Fitting a helical minibinder to a YdeI/OmpD-like protein

A site built largely from loops, with tryptophans set among charged side chains and backbone amides, poses a chemical trade-off: burying its nonpolar surface is favorable, but stripping water from its polar groups is costly. Our target, the bacteriocin resistance YdeI/OmpD-like protein from the Bacteroidota/Chlorobiota group, presents such a site.

Target sequence: MKKIVDNQELELIYKSGNGAWTYHLVIPNTADIDGTWGSLKVSGLIDDYELKEMNLAPRKEEDKIISINQEIRNAIGKTGGDKVTVTLYLHTHDRIHKNSEIFQCFEDASVLDSFKSLHKDQQNEILNDITSKKTEAKQIEQVNHHINQLLKQNS

Starting binder, 70 residues: SPLSPETARRLREAVARARETGDAEEFMRQLARIYEDIPKEAEAAFLNIGFFLEQNELEAAIREAERLLQ

Predicted complex (target, then binder):
């Protein structure tokens, strides 16, 4: 994974008559990212909502966009014209090799302290569950799974 | 229509094949090739077709492509 947006304030854009893209975010500094439909996946946060394997739409020669559906808008209580805080990671198709990348994901999701409060063998089980997956996509699925488990633990 | 006659023909052929075979991956590949040559004003329509394919909604993608061809 590669962090492409770091805790940045963005405007949630409303553009009437734009189909699935009526509500979207323009992701800064992505115009030069090369990719085709379905090949550009991002994960991260919009406010406190977890974004999982979102498609970064392949707009030509412009910063790419992600669709923000009604479930996300309802969950964060925001609509077009509102400001949102965004952190995004571009999937690089390289497996996660360092625990520090996992710790950064947990810190960005505000669950690192919860993770560190677990017994050491539970911490190791979580890290091994993530690092043992054969592809980055499966590793990210498990990162997101464990973030959700830790968030439930915090309530 | 925002599509050139050649682009519309290619899209119409891709739609017909997708309806005949039900092969969403092939439809996505054909759309990606056509997308390289489209004018800017058609970009949003193609991104909508692509969105339905990314959601595994082949019939919705086909219907959206047919709307564009009208």
């Amino acid at each position: 994974m590669k962090k492409i947006v770091d805790n940045q304030e963005l405007e949630l854009i409303y553009k009437s008559g734009n189909g699935a893209w009526t509500y979207h975010l323009v992701i800064p500094n992505t115009a030069d990212i090369d990719g085709t439909w379905g090949s550009l996946k991002v994960s991260g946060l919009i406010d406190d909502y977890e974004l999982k394997e979102m498609n970064l739409a392949p707009r030509k020669e412009e910063d790419k966009i992600i669709s923000i559906n009604q479930e996300i808008r309802n969950a964060i209580g925001k609509t077009g014209g509102d400001k949102v805080t965004v952190t995004l990671y571009l999937h690089t198709h390289d497996r996660i090799h360092k625990n520090s990348e996992i710790f950064q994901c947990f810190e960005d999701a505000s669950v690192l302290d919860s993770f560190k409060s677990l017994h050491k063998d539970q911490q190791n089980e979580i890290l091994n569950d993530i690092t043992s997956k054969k592809t980055e996509a499966k590793q990210i699925e498990q990162v997101n799974h464990h973030i959700n488990q830790l968030l439930k633990q915090n309530s | 229509s925002p599509l050139s006659p050649e682009t519309a023909r290619r899209l119409r052929e891709a739609v017909a094949r997708a309806r005949e075979t039900g092969d969403a991956e092939e439809f996505m590949r054909q759309l990606a090739r056509i997308y390289e040559d489209i004018p800017k004003e058609a970009e949003a329509a193609f991104l909508n077709i692509g969105f339905f394919l990314e959601q595994n909604e082949l019939e919705a993608a086909i219907r959206e492509a047919e709307r564009l061809l009208q």

All structures and outcomes here are computed predictions, not laboratory measurements. Each step mutates the best binder so far, called the baseline. At first, the binder meets the target through its helices 2 and 3.

1. We begin on helix 3 with F46L, L47Y and N48L. F46 rests on target W37, L47 touches target W21, P58 and R59, and N48 hydrogen-bonds to the backbone of target A20. Predicted binding is far worse than that of the starting design, which remains the baseline. No reliable pose emerges, so the contacts cannot tell us which mutation is responsible.

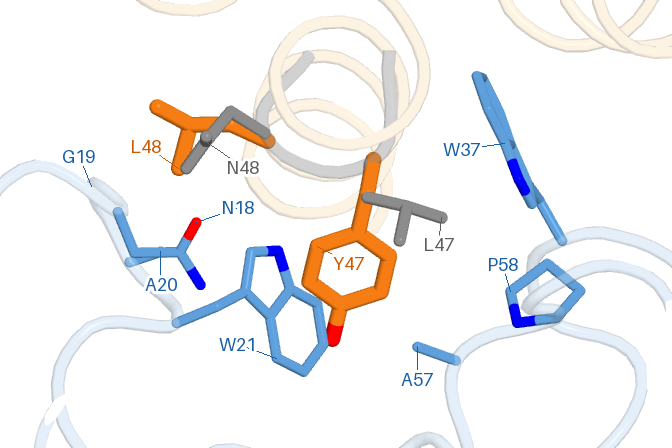
L47Y and N48L overlaid on the earlier pose near target A20, W21 and P58, with old side chains gray, new ones orange and target residues blue. These views use one predicted model apiece and draw its polar contacts as dashes; a bond that most other predictions lack is treated as absent in the text.

2. Next come A44G and E54Q, also on helix 3. A44 grazes target N18, while E54 hydrogen-bonds to target N55 and the backbone of target G38. Against the baseline, the variant ranks far lower for predicted binding and has no dependable pose. Glycine may loosen the helix, or the lost charge may matter.

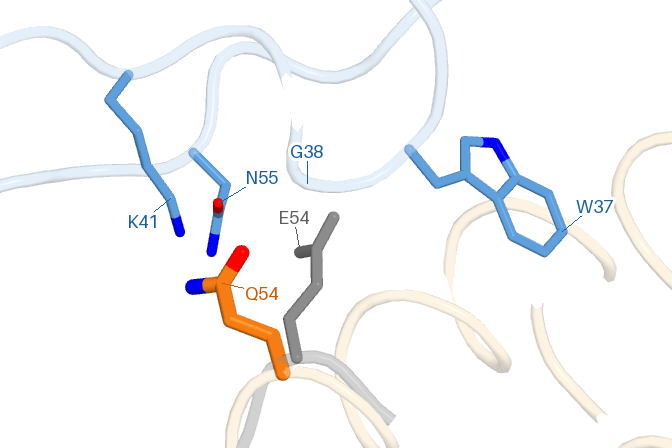
E54Q overlaid on the earlier pose near target G38, K41 and N55.

3. This step pairs Y35W on helix 2 with L47I on helix 3. Y35 lies against target W37 and K60 and hydrogen-bonds to the backbone of target P58; L47 spans target W21, P58 and R59. The pair is a predicted improvement and is carried forward. W35 now covers target P58, R59 and K60, I47 keeps to target W21, and binder E43 gains a salt bridge to target R59. The broader ring may suit this loop, though either mutation could be responsible.

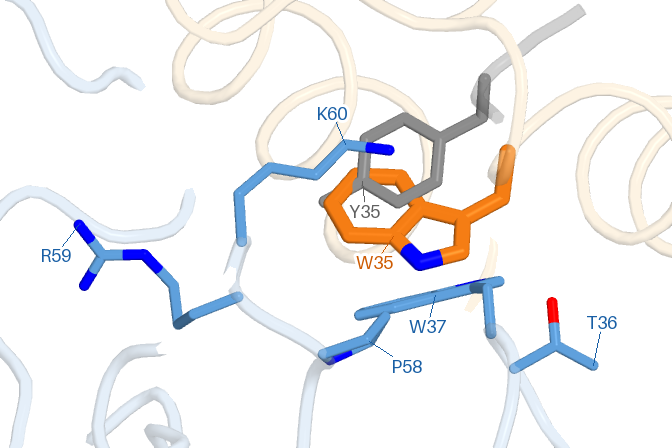
Y35W beside target W37, P58, R59 and K60.

4. Now consider W35Y, N48S and F51M. W35 lies along target P58 to K60, N48 meets target A20 and W21, and F51 nestles among target A20, W21, W37, A57 and I65 to S67. The predicted effect is weaker binding, so the baseline stays. S48 keeps the hydrogen bond to target A20 but loses target W21, and M51 covers less of its patch. Thinner packing is a plausible cause.

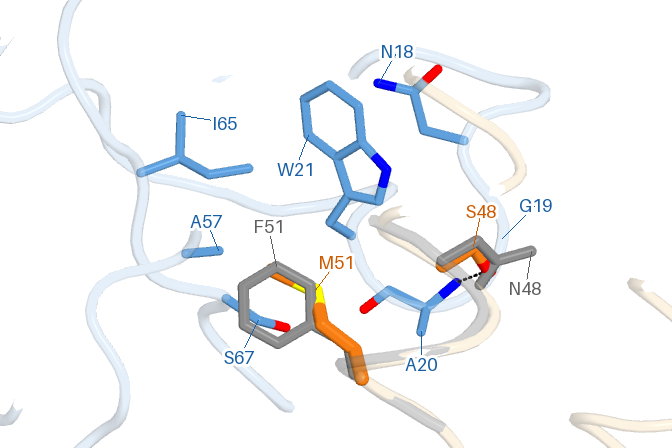
F51M and N48S near target A20, W21, I65 and S67.

5. Here W35Y joins G50M and E54D. W35 contacts target P58 to K60, G50 on helix 3 just reaches target W37, and E54 hydrogen-bonds to target N55. Computed binding is much poorer than the baseline's, with no trustworthy placement. Aspartate may be too short for those hydrogen bonds, but its effect is not isolated.

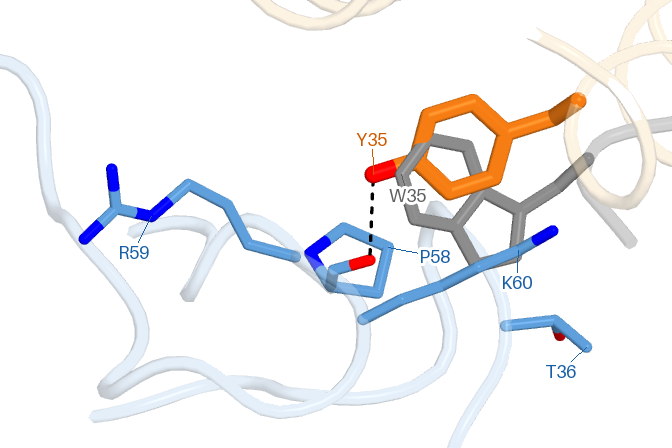
W35Y beside target P58, R59 and K60.

6. Helix 3 receives A44E, G50L and Q55F. A44 hydrogen-bonds through its backbone to target W21, G50 skims target W37, and Q55 brushes target A20 and S67. The variant ranks higher for predicted binding and becomes the baseline. E44 forms a salt bridge with target K15, L50 fits against target W37, G38, N55 and A57, and F55 covers target A20, S67 and N69. Charge pairing and added nonpolar burial could both contribute.

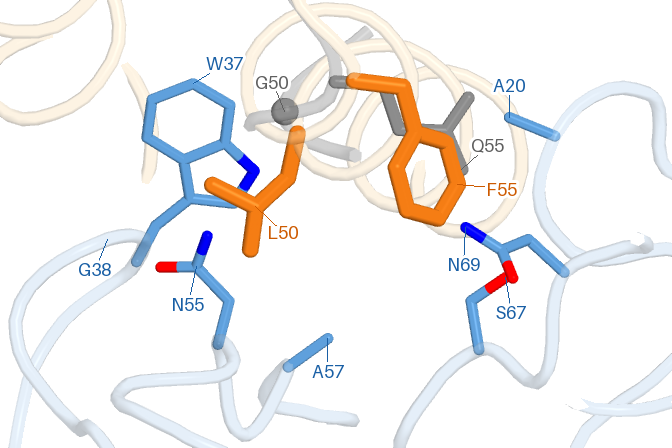
G50L and Q55F near target W37, N55, S67 and N69, with the old binder overlaid on the new pose.

7. The mutations are A8V, N48G and E64Y. A8 on helix 1 and E64 on helix 4 make no lasting target contact, whereas N48 engages target A20 and W21. The prediction is a severe impairment, without a settled pose. N48G is the natural suspect, since it removes an interface side chain and makes the helix more flexible.

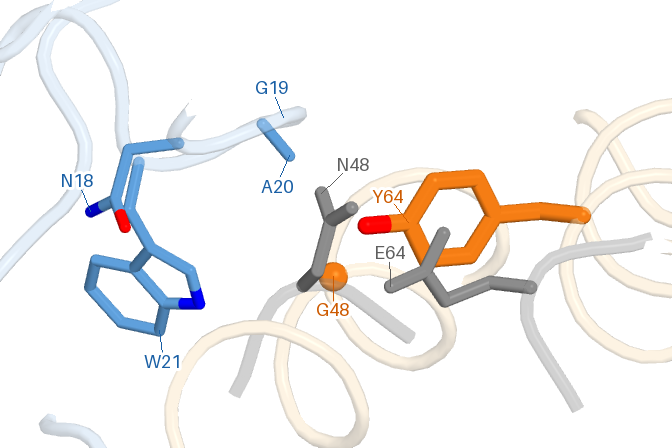
N48G and E64Y, shown with target N18 to W21.

8. This step combines M28S, E44A, F52E and F55Q. M28 on helix 2 touches target W37 and G38, E44 pairs with target K15, and F52 and F55 both meet target A20. Binding is expected to become much weaker, and the binder cannot be placed reliably. Reversing part of step 6 probably contributes.

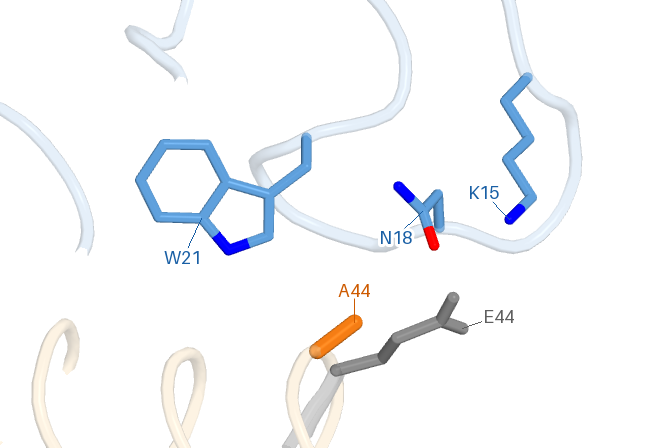
E44A beside target K15, N18 and W21.

9. Take R10E, N48G, L50F and F52E together. R10 on helix 1 has no steady partner, N48 and F52 contact target A20, and L50 sits against target W37, G38, N55 and A57. Modelled binding is worse than the baseline's. G48 loses the hydrogen bond to target A20 and F50 loses target G38, while E52 still touches target A20. The changes at binder positions 48 and 50 seem the likelier causes.

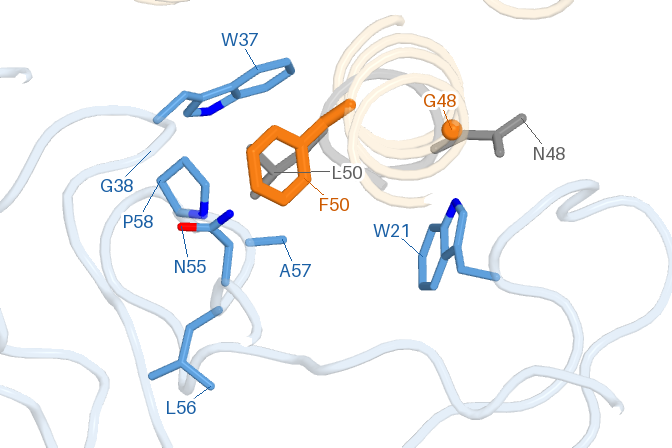
L50F and N48G near target W21, W37, N55 and A57.

10. Helix 2 takes M28I, Q30G and D37E, alongside F52E on helix 3. M28 rests on target W37 and G38, and F52 on target A20; Q30 and D37 lack regular target contacts. Compared with the baseline, this variant ranks higher for predicted binding, and all four mutations are kept. I28 retains only target G38, while binder A32 settles onto target W37 and binder W35 regains target R59 and a backbone hydrogen bond to target K60. Helix 2 may seat better, though no single mutation can be credited.

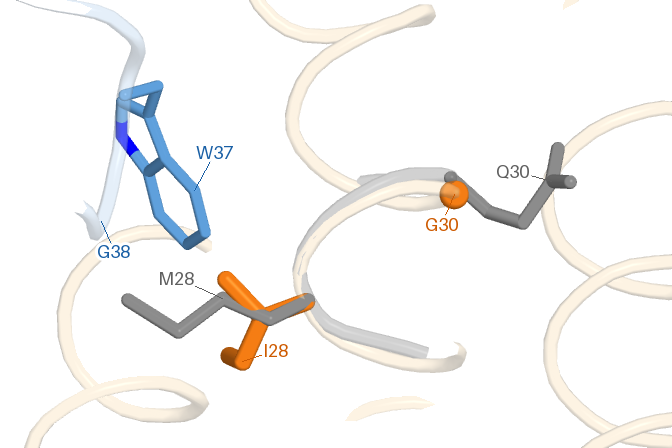
M28I and Q30G near target W37 and G38, with the old binder overlaid on the new pose.

11. Next are L50F, E54Q and F55M. L50 lies against target W37, G38, N55 and A57, E54 hydrogen-bonds to target N55, and F55 now covers target M54, S67 and N69. The computed result is a large impairment. F50 and Q54 keep the same partners, but M55 merely grazes target A20, and salt bridges to target D108 and R59 disappear elsewhere. Losing the ring at binder position 55 may matter, as may a shift in the binder's seating.

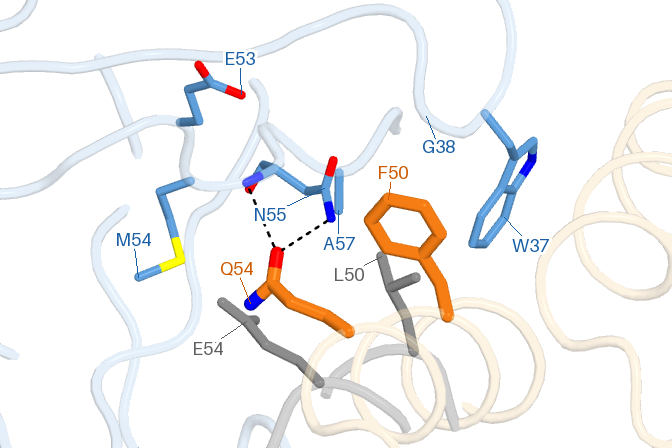
L50F and E54Q beside target W37, G38, N55 and A57.

12. I38Q, in the loop before helix 3, comes with F46M, L50T and F55W. The backbone of I38 hydrogen-bonds to target K60, F46 and L50 touch target W37, and F55 lies on target M54, S67 and N69. Predicted binding weakens sharply, and no convincing complex forms. Poorer nonpolar cover for target W37 is one possible reason.

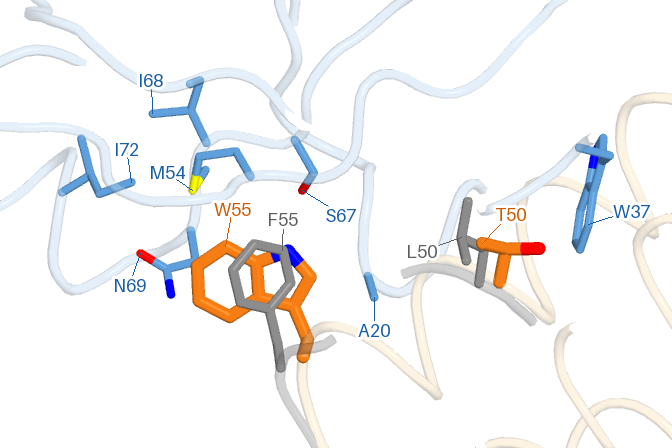
F55W and L50T overlaid on the earlier pose near target W37, M54, S67 and N69.

13. This step makes E26Y and E44R. E26 on helix 2 brushes target D108, while E44 forms salt bridges with target K15 and R59 and rests on target W21. Predicted binding is on par with the baseline, which is retained. Y26 hydrogen-bonds to the backbone of target D108, and R44 keeps target W21 but loses the salt bridges. Either gain and loss cancel, or those bridges contribute little.

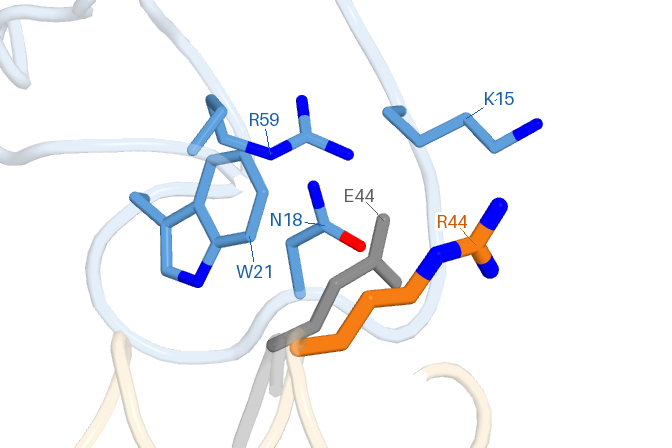
E44R among target K15, W21 and R59.

14. Consider I28V, E37R and I47M. I28 touches target G38, E37 skims target K60, and I47 leans on target W21. The variant ranks far below the baseline for computed binding. M47 extends to target R59 and I65, R37 has no stable partner, and binder E43 switches its salt bridge from target R59 to K60. Methionine or the added positive charge may disturb this basic loop, but the contacts do not clearly explain so large a drop.

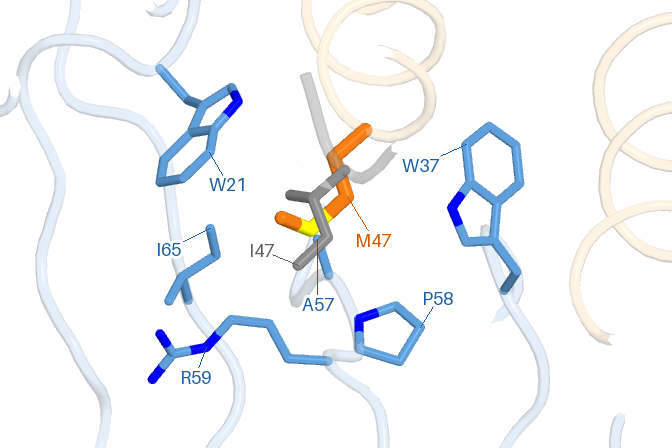
I47M near target W21, R59 and I65.

15. Now apply R10Y, N48M and F51L. R10 just reaches target N148, N48 contacts target G19 to W21, and F51 sits among target A20, W21, A57 and I65 to S67. A major impairment is predicted, with the pose left uncertain. Methionine cannot replace asparagine's hydrogen bond, and leucine offers less surface than phenylalanine, so both may cost something.

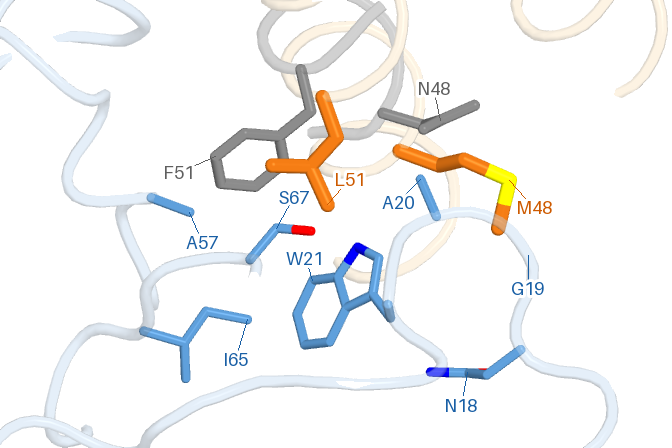
F51L and N48M beside target A20, W21, A57 and I65.

16. The mutations are R10Q, A32V and E52M. R10 grazes target N148, A32 on helix 2 sits against target W37, and E52 touches target A20. Binding is expected to get far weaker. V32 and M52 make only glancing contact, and binder L31 and W35 both lose target W37. This suggests that the branched valine pushes helix 2 off that tryptophan.

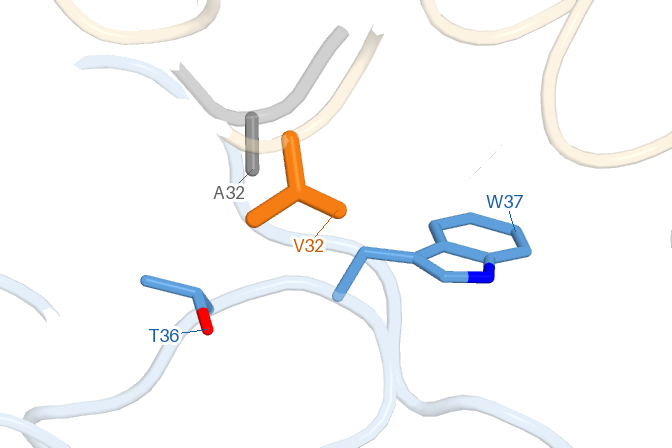
A32V beside target T36 and W37.

17. W35Y, F51L, E54A and F55Q arrive together. W35 touches target W37, R59 and K60, F51 and F55 flank target S67, and E54 hydrogen-bonds to target N55. Modelled binding is far worse than the baseline's, and no credible pose appears. Shrinking several aromatic side chains while removing a hydrogen-bonding one probably gives up too much interface.

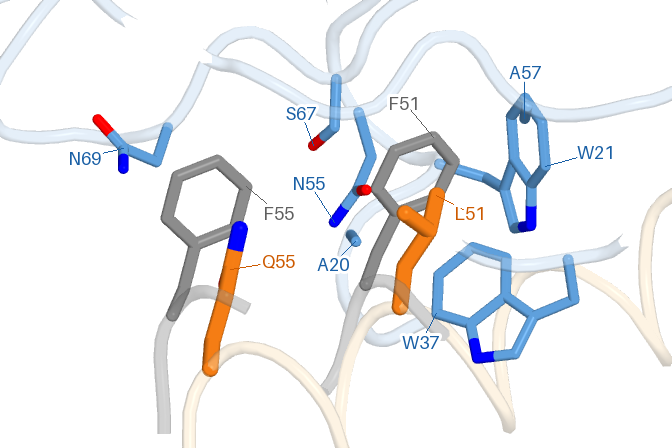
F51L and F55Q near target A20, W21, S67 and N69.

18. This step brings L31A, W35Y, A42D and N48G. L31 on helix 2 and W35 both touch target W37, A42 on helix 3 has no regular partner, and N48 meets target G19 to W21. The variant ranks much lower than the baseline for predicted binding. A31 loses contact, Y35 moves to target P58, and G48 loses the hydrogen bond to target A20. A looser hold around both target tryptophans is the likely reason.

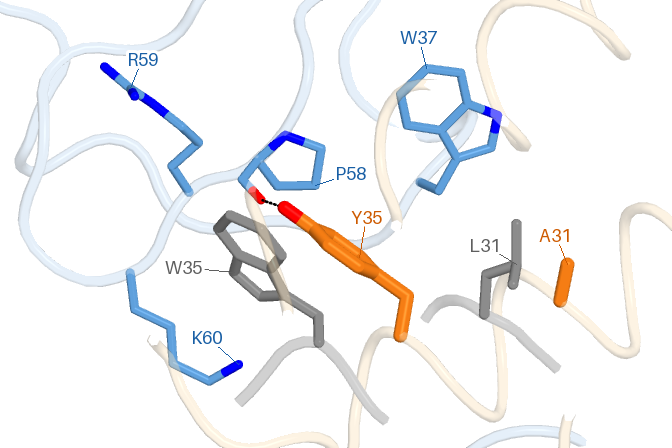
W35Y and L31A beside target W37, P58 and K60.

19. Here we have I38L, E43N, F46N and L50Y. I38 and E43 hydrogen-bond with target K60, E43 also pairs with target R59, and F46 and L50 rest on target W37. The prediction is a heavy impairment, with no dependable pose. Lost charge pairing and altered packing around target W37 may both play a part.

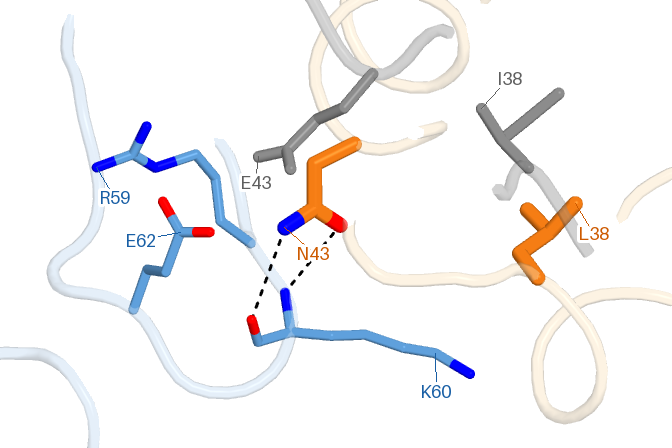
E43N and I38L near target R59, K60 and E62.

The best design is the one from step 10, carrying M28I, Q30G, Y35W, D37E, A44E, L47I, G50L, F52E and Q55F. It is predicted to bind far better than the start, and its interface is modelled with confidence.

Final sequence: SPLSPETARRLREAVARARETGDAEEFIRGLARIWEEIPKEAEEAFINILFELEFNELEAAIREAERLLQ

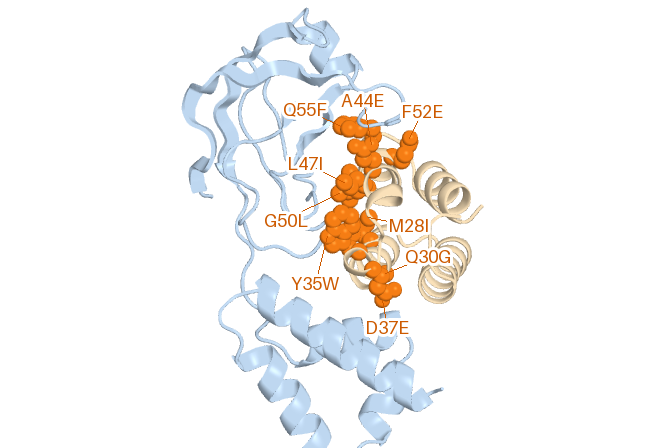
The whole final complex, with the target pale blue, the binder pale orange and side chains that differ from the start as orange spheres.

The predictions favor close nonpolar packing around the target's tryptophans. Binder L31, A32, W35, F46 and L50 surround target W37, with a small residue favored at 32, tryptophan at 35 and leucine at 50. Binder I47 and F51 cover target W21, and the rings of F51 and F55 extend the interface to the strand around target S67.

They also favor polar partners for the target's loops: binder N48 for the backbone of target A20, binder E54 for target N55, and binder E43 for target R59 and K60. Binder E44 pairs with target K15 and R59, though its charge appears less essential.

The changes to avoid are added bulk at binder position 32, an aromatic ring at 50, smaller side chains at 35, 51 or 55, and replacement of N48 or E54. Each appears only in variants predicted to bind worse, but always alongside other mutations, so the individual preferences remain inferences.